Interviewer: The target is a halobacterial output domain-containing protein from Halobacteria: MTFNRETGTYWAEFDGCALQPAVAVVYAVAEASQTDPLSLPPLQSVLDAEALNALVETNKNSQSQTDITVSFEYADHHVVLKEHGRIVITPPSAENR

The starting nanobody, numbered sequentially along its chain, is: QVQLVESGGGLVQAGGSLRLSCAASGRTSGILFMGWFRQAPGKEREIVGAIARRGRAEYYADSVRGRVTISRDYAQNTVYLQMNSLKPEDTAVYYCAAIARRPGSSSYSPGYLHYWGQGTQVTVSS

In silico complex, binder last:
């Protein structure tokens, strides 16, 4: 995982074919915040896996070439999950605690 | 079994803003996500943005990231699409969609039902 000073974001990649995205997100946020992954809130509270699967199937059936990004707030970080296993994490702003 | 009522489409100048809304009624308890798709003449229908009924995740096409915001009103089963900095290439028919779990399906044998609104025209002039 690398930190981009120009954007103030952490960038990570994972093998989306072999690794569950939820696990990858939790570990990436834990690394960015230097905390124990077991101390983070459950990802299910912010990301409904069944809804994501239904959306992906609907988009694939549309035959569009449009990539989808998923964005959400998790553990006070803004998380963007991109296709092909890319994760971008924006840490909390100091003014918002 | 789900009815979708769309509003907010119309004609707008390039650089302008528009807010679409879509209210779901009927048997809404099985809805997994609601969102917006669009189709320009001669093109495939594409996602614009969606939001899950549970959780806080927002889903966007890369082509519109940073210019649109999807939000919801849980009490009214309503989703909104705020579109800013509109361009002529955003001209399309915008369809509200709701995707629901098929009655009788389970987490081990999922099936989905797709509900679509009639569409609302958004036209962005230069």
């Amino acid at each position: 995982m690398t930190f981009n000073r120009e954007t103030g974001t952490y960038w990570a990649e994972f093998d989306g074919c072999a690794l569950q995205p939820a696990v990858a997100v939790v570990y990436a946020v834990a690394e960015a915040s230097q905390t124990d992954p077991l101390s983070l809130p459950p990802l299910q509270s912010v990301l409904d896996a069944e809804a994501l699967n239904a959306l992906v199937e609907t988009n694939k059936n549309s035959q569009s070439q449009t990539d989808i990004t998923v964005s959400f707030e998790y553990a006070d970080h803004h998380v963007v999950l991109k296709e092909h296993g890319r994760i971008v994490i924006t840490p909390p702003s100091a003014e918002n605690r | 079994q789900v009815q979708l009522v769309e509003s907010g489409g119309g004609l707008v100048q390039a650089g302008g803003s528009l807010r679409l809304s879509c209210a779901a009624s009927g048997r809404t308890s099985g809805i997994l996500f609601m969102g917006w798709f669009r189709q320009a003449p001669g093109k495939e229908r594409e996602i614009v943005g969606a939001i899950a009924r549970r959780g806080r995740a927002e889903y966007y096409a890369d082509s519109v990231r940073g210019r649109v915001t999807i939000s919801r009103d849980y009490a009214q089963n309503t989703v909104y699409l705020q579109m800013n900095s509109l361009k002529p290439e955003d001209t399309a028919v915008y369809y509200c969609a709701a995707i629901a779990r098929r009655p009788g399906s389970s987490s081990y044998s999922p099936g989905y039902l797709h509900y679509w609104g009639q569409g609302t025209q958004v036209t962005v002039s230069s």

Designer: All structures and binding outcomes here are computed predictions, not measurements.

Interviewer: How does the R56N+E58K mutant bind compared with the starting nanobody?

Designer: It is predicted to bind more tightly and becomes the baseline. Both CDR2 positions keep their backbone hydrogen bonds, to target V46 and S71 respectively. N56 also rests against target E73 and hydrogen-bonds to its backbone, while binder A57 loosens from target F72. Asparagine's short amide may suit this spot, but either replacement could be responsible.

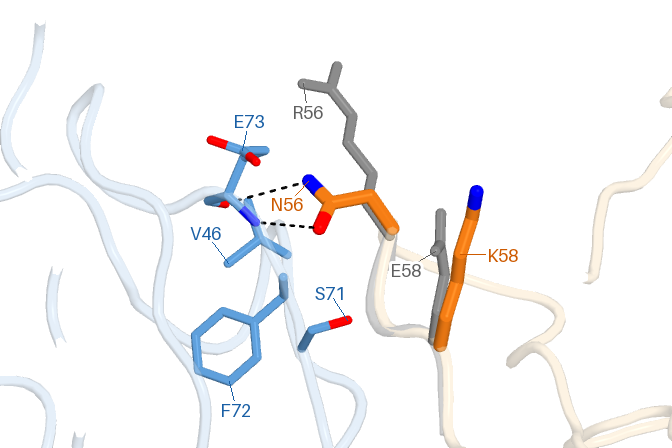
R56N+E58K near target V46, S71, F72 and E73, with old side chains gray, new ones orange and target residues blue. Each close-up shows one of several predicted models, with close polar atoms joined by dashes; some don't hold up in repeat predictions, and the text doesn't count them.

Interviewer: Claim: A100E+S109T+Y112K binds better than the baseline. Agree or disagree?

Designer: Disagree; predicted binding is far worse. Of these CDR3 residues, only Y112 has steady contacts, against target A54 and E57. Lysine removes that aromatic surface, which may matter, but the mutant has no reliable modelled arrangement to inspect.

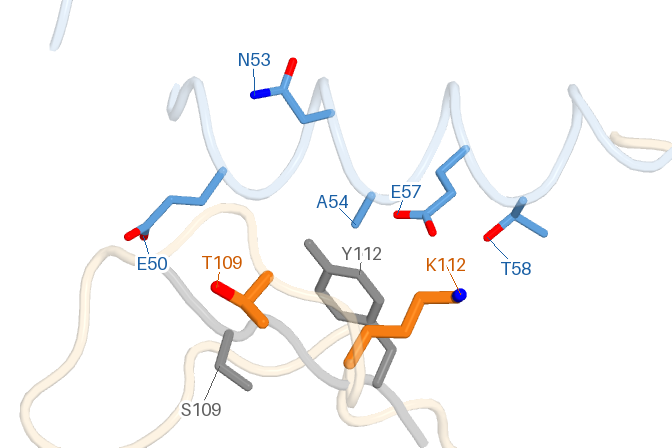
Y112K and S109T near target E50, A54, E57 and T58.

Interviewer: Should I expect R53N+Y108S+Y112R to boost binding?

Designer: No, expect a decline. Binder R53 and Y108 have no steady target partners, and Y112 again gives up the ring lying against target A54 and E57. A positive charge near E57 may be no substitute, though the new contacts are uncertain.

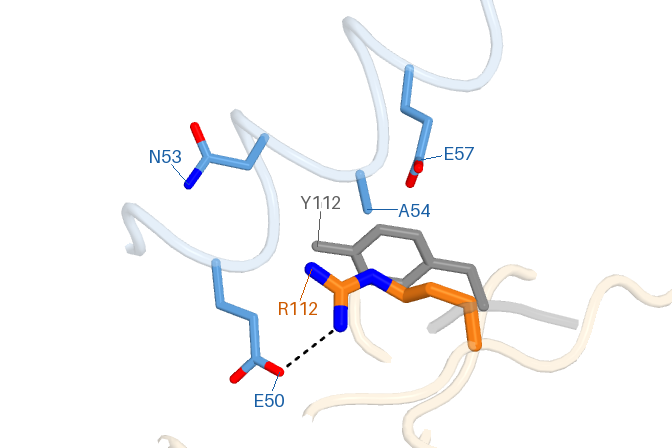
Y112R near target E50, N53, A54 and E57.

Interviewer: True or false: G55E+K58E strengthens binding.

Designer: False; predicted binding gets much weaker, with no dependable placement. Binder G55 only grazes target S45 and V46, and glutamate may crowd that spot or restrict the loop. Both replacements also add negative charge facing an acidic target.

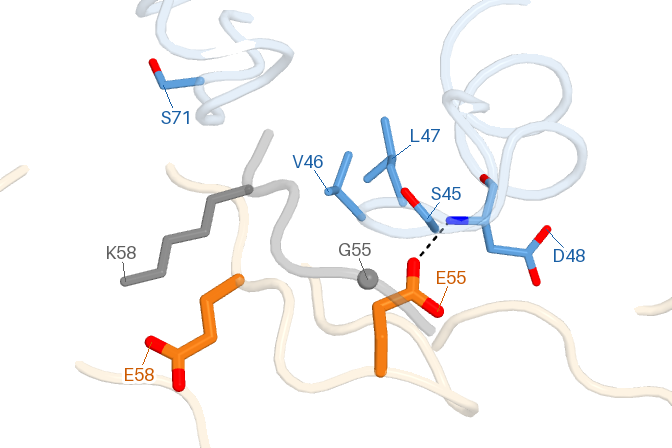
G55E+K58E near target S45, V46, D48 and S71.

Interviewer: Would G55L+K58R likely compromise the binder's hold?

Designer: Yes, severely, in the prediction, and the geometry is unresolved. Arginine keeps the charge at binder position 58, whose bond to target S71 uses only backbone. With two very different replacements of G55 faring badly, I suspect the loop needs glycine's size or flexibility, though neither comes alone.

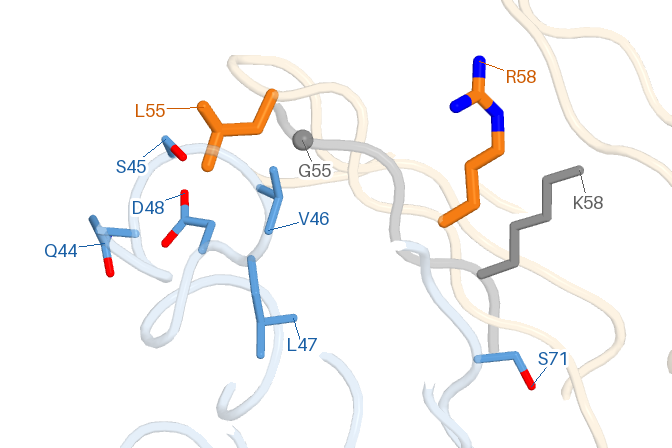
G55L+K58R near target S45, V46, L47 and S71.

Interviewer: How does A57L+R101Q compare with the baseline?

Designer: It is predicted to bind far more weakly, without a clear docking position. Binder A57 sits lightly among target V46, L47 and V70 through F72, where leucine may be too bulky. Glutamine also cannot keep R101's salt bridge to target E50, so either replacement could hurt.

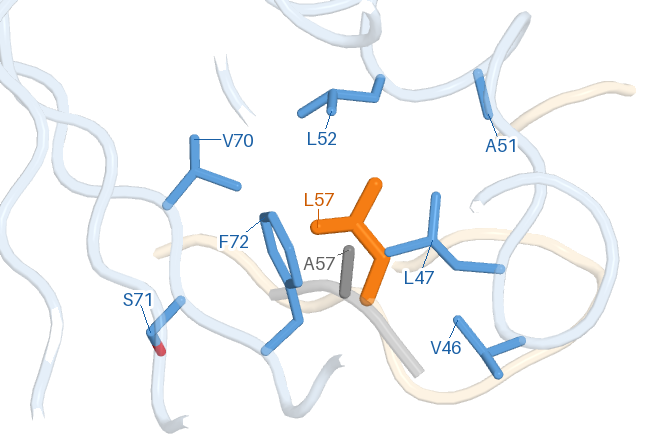
A57L near target V46, L47, V70 and F72.

Interviewer: Suppose I claim N56L makes a better binder. Do you agree?

Designer: No; computed binding is far worse, and the complex is uncertain. Binder N56 hydrogen-bonds to the backbones of target V46 and E73. Leucine is similar in size but has no polar side-chain atoms, suggesting that the amide's bond to E73 matters in this arrangement.

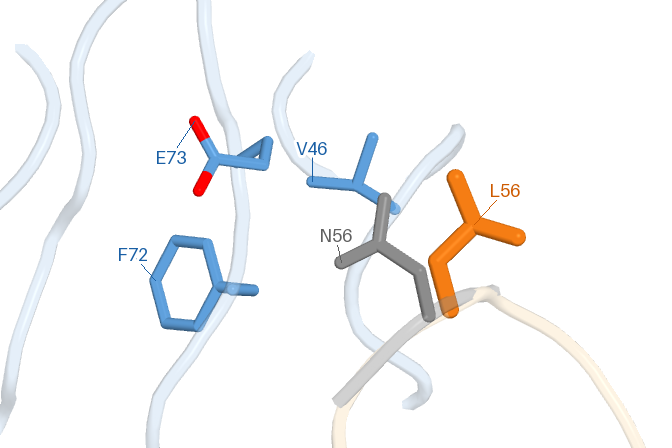
N56L near target V46, F72 and E73.

Interviewer: Should I expect a boost from F33R+K58D?

Designer: No, expect weaker binding. F33 in CDR1 lies against target A54 and L55, a nonpolar helix surface that probably suits arginine poorly. Aspartate also reverses the binder's charge beside target S71. Without a trustworthy model of the complex, both explanations stay tentative.

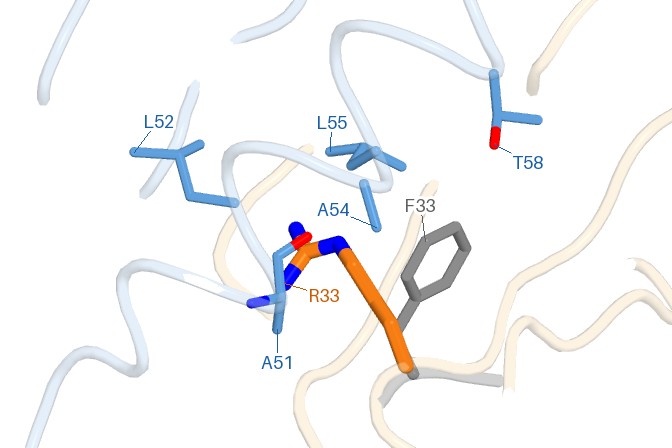
F33R laid onto the earlier design's pose, near target A54, L55 and T58.

Interviewer: True or false: Y59L+Y112F strengthens binding.

Designer: True, predicted binding improves, and this becomes the baseline. Binder L59 keeps tyrosine's contacts with target L52 and V70, trading L55 for I68. Binder F112 keeps target A54, trading E57 for E50 and A51. Nearby, binder F33 moves from target A54 to A51 and L52, and binder F37 takes over target L55 from binder I47. The less polar pair may fit this hydrophobic face better, though I cannot separate their contributions.

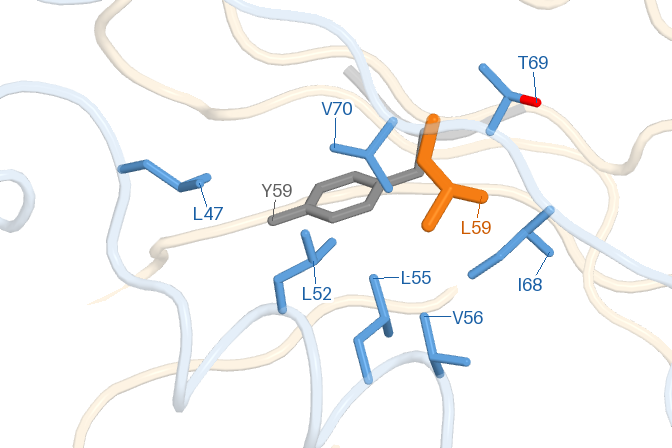
Y59L near target L52, L55, I68 and V70.

Interviewer: Would L59M+F112S likely loosen the hold?

Designer: Unlikely; the predicted hold is about the same, and the baseline stays. Binder M59 remains hydrophobic, touching target L55, I68 and V70, while S112 has no steady contact. New contacts, including a hydrogen bond from binder R54 to target L47's backbone, may compensate. A ring at 112 thus appears dispensable here.

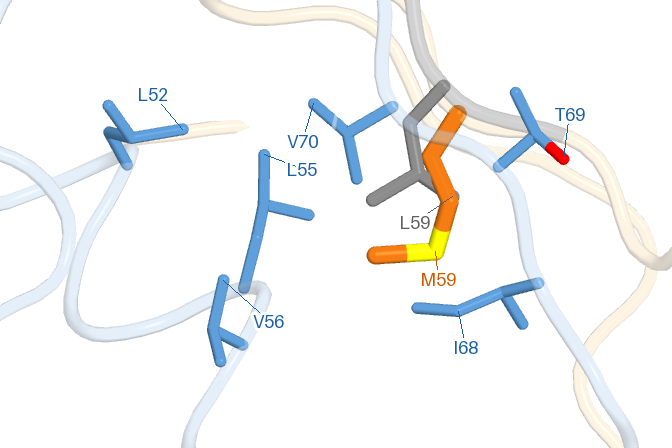
L59M near target L52, L55, I68 and V70.

Interviewer: Describe how A57P binds compared with the baseline.

Designer: More tightly, by prediction, so it is carried forward. Alanine only brushes the target, whereas proline nestles against target L47, D48 and L52. The nanobody shifts, moving its F33 from target A51 and L52 to A54 and T58. Proline's compact ring probably adds packing and stiffens CDR2 without leucine's reach.

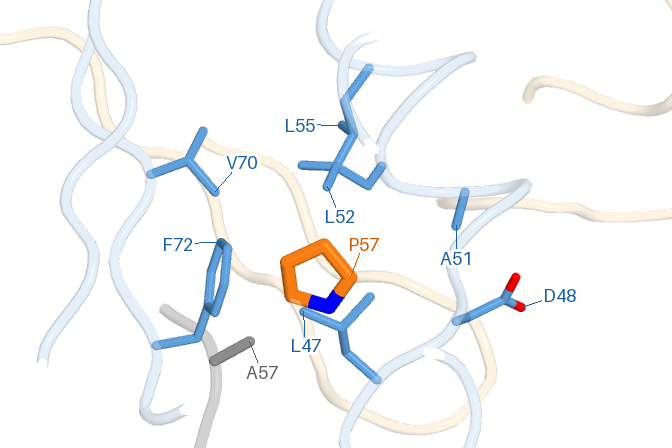
A57P near target L47, D48 and L52.

Interviewer: Claim: K58E+F112Y beats this baseline. Agree or disagree?

Designer: Disagree; it is predicted to bind far worse, although both residues are the originals. Binder Y112 touches target A54 and E57 as phenylalanine does, and binder E58 gains a backbone bond to target S71. Binder D62 does lose its salt bridge to target K82, but the contacts hardly explain so large a drop. Charge repulsion may contribute.

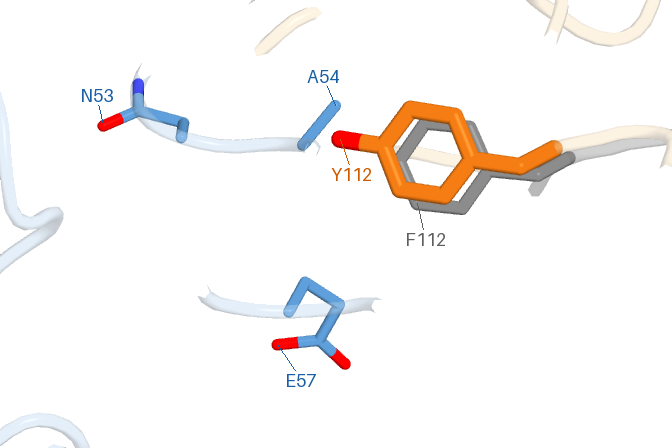
F112Y near target N53, A54 and E57.

Interviewer: Should I expect N56K+R101N+F112H to boost binding?

Designer: Yes, a boost is predicted, making this the baseline. Binder K56 keeps the contact with target L47 and the backbone bond to D48, losing a bond to V46. Binder N101 replaces the salt bridge to target E50 with a hydrogen bond. H112 stays against target A54 and now hydrogen-bonds to E57. Lysine's charge and histidine's polar ring plausibly suit this acidic surface, but no replacement earns individual credit.

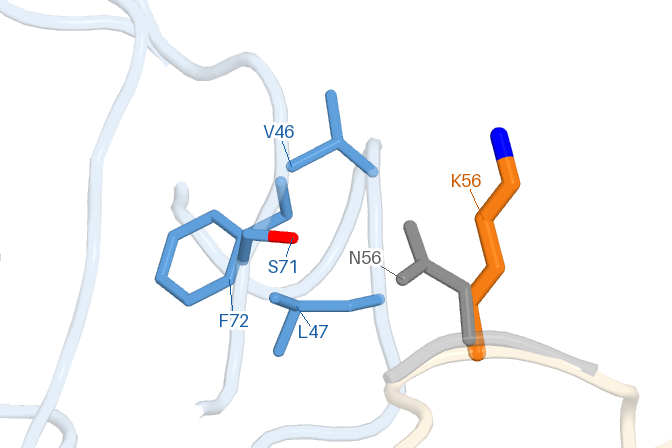
N56K near target V46, L47, S71 and F72.

Interviewer: True or false: F33L+R54Y+K58F improves binding.

Designer: False; modelled binding is much weaker, with no settled orientation. Binder F33 gives up a ring spanning target A54, L55 and T58. Binder R54 and K58 only skim the target, but removing both positive charges may weaken longer-range attraction.

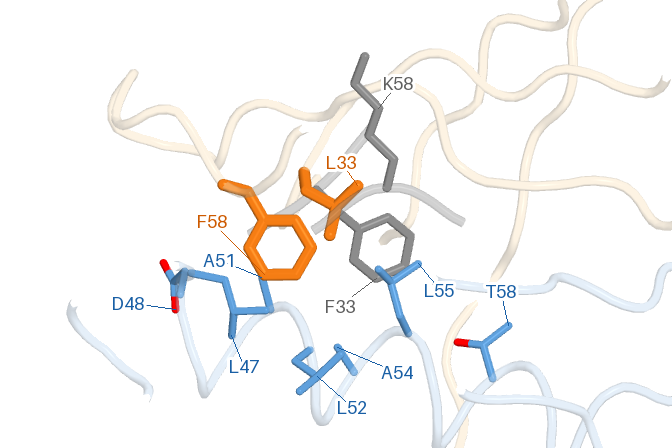
F33L and K58F near target L47, A54, L55 and T58.

Interviewer: Would F33L+S107D likely compromise the hold?

Designer: Yes, a weaker hold is predicted. Binder L33 keeps target A54 and L55 but no longer reaches T58, and D107 loses serine's hydrogen bond to target Q20. Binder P57 and I99 pick up target L55 and T58 respectively, apparently without making up the difference.

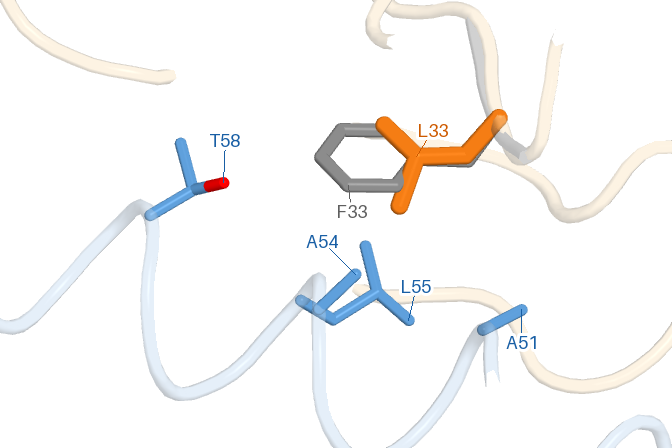
F33L near target A51, A54, L55 and T58.

Interviewer: How does K56R+L59Y bind relative to the baseline?

Designer: Far more weakly, in the prediction, and its placement is unclear. Arginine keeps the charge near target D48 but has a broader tip, while tyrosine may crowd the space binder L59 fills among target L55, I68 and V70. Both are starting residues, so what fits seems to depend on the surrounding replacements.

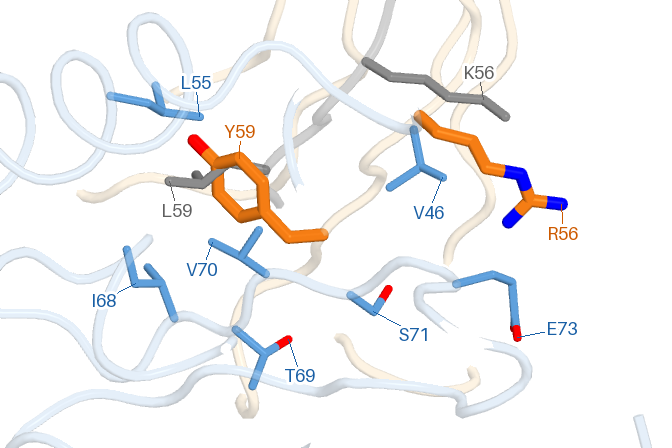
L59Y+K56R near target V46, L55, I68 and V70.

Interviewer: Which design is best overall?

Designer: The one carrying R56K+A57P+E58K+Y59L+R101N+Y112H relative to the start. It is predicted to bind far better, with a confidently modelled interface: QVQLVESGGGLVQAGGSLRLSCAASGRTSGILFMGWFRQAPGKEREIVGAIARRGKPKLYADSVRGRVTISRDYAQNTVYLQMNSLKPEDTAVYYCAAIANRPGSSSYSPGHLHYWGQGTQVTVSS

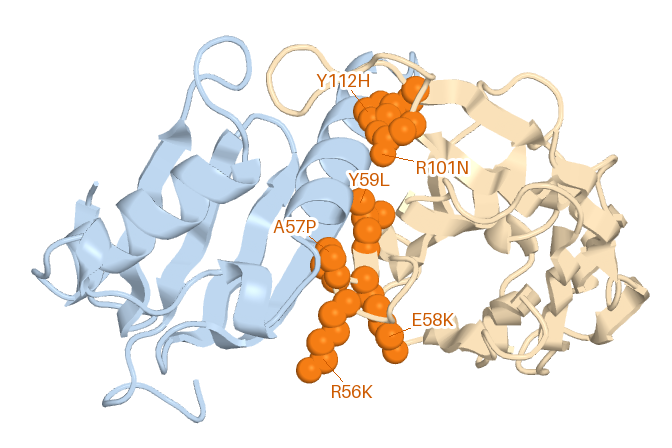
The final complex, with the target pale blue, the binder pale orange and side chains that differ from the start as orange spheres.

Interviewer: What does this target want from a binder?

Designer: The predictions favor a hydrophobic center: binder F33's ring on target A54, L55 and T58, compact P57 on target L47 and L52, and an aliphatic residue like L59 on target L55, I68 and V70. Only proline's benefit is shown in isolation.

Around that center, they favor polar partners for the target's acids: binder N101 for E50, H112 for E57, and K56 bonded through its backbone to D48. The framework contributes too, with binder Y60 and D62 pairing backbones with target T69 and D67, and D62 forming a salt bridge to target K82.

They disfavor leucine at binder position 56 and, judging from combined replacements only, losing G55 or F33, making 58 acidic, putting lysine or arginine at 112, or restoring tyrosine at 59. Overall, they favor snug nonpolar packing bordered by hydrogen bonds, with a positively charged CDR2.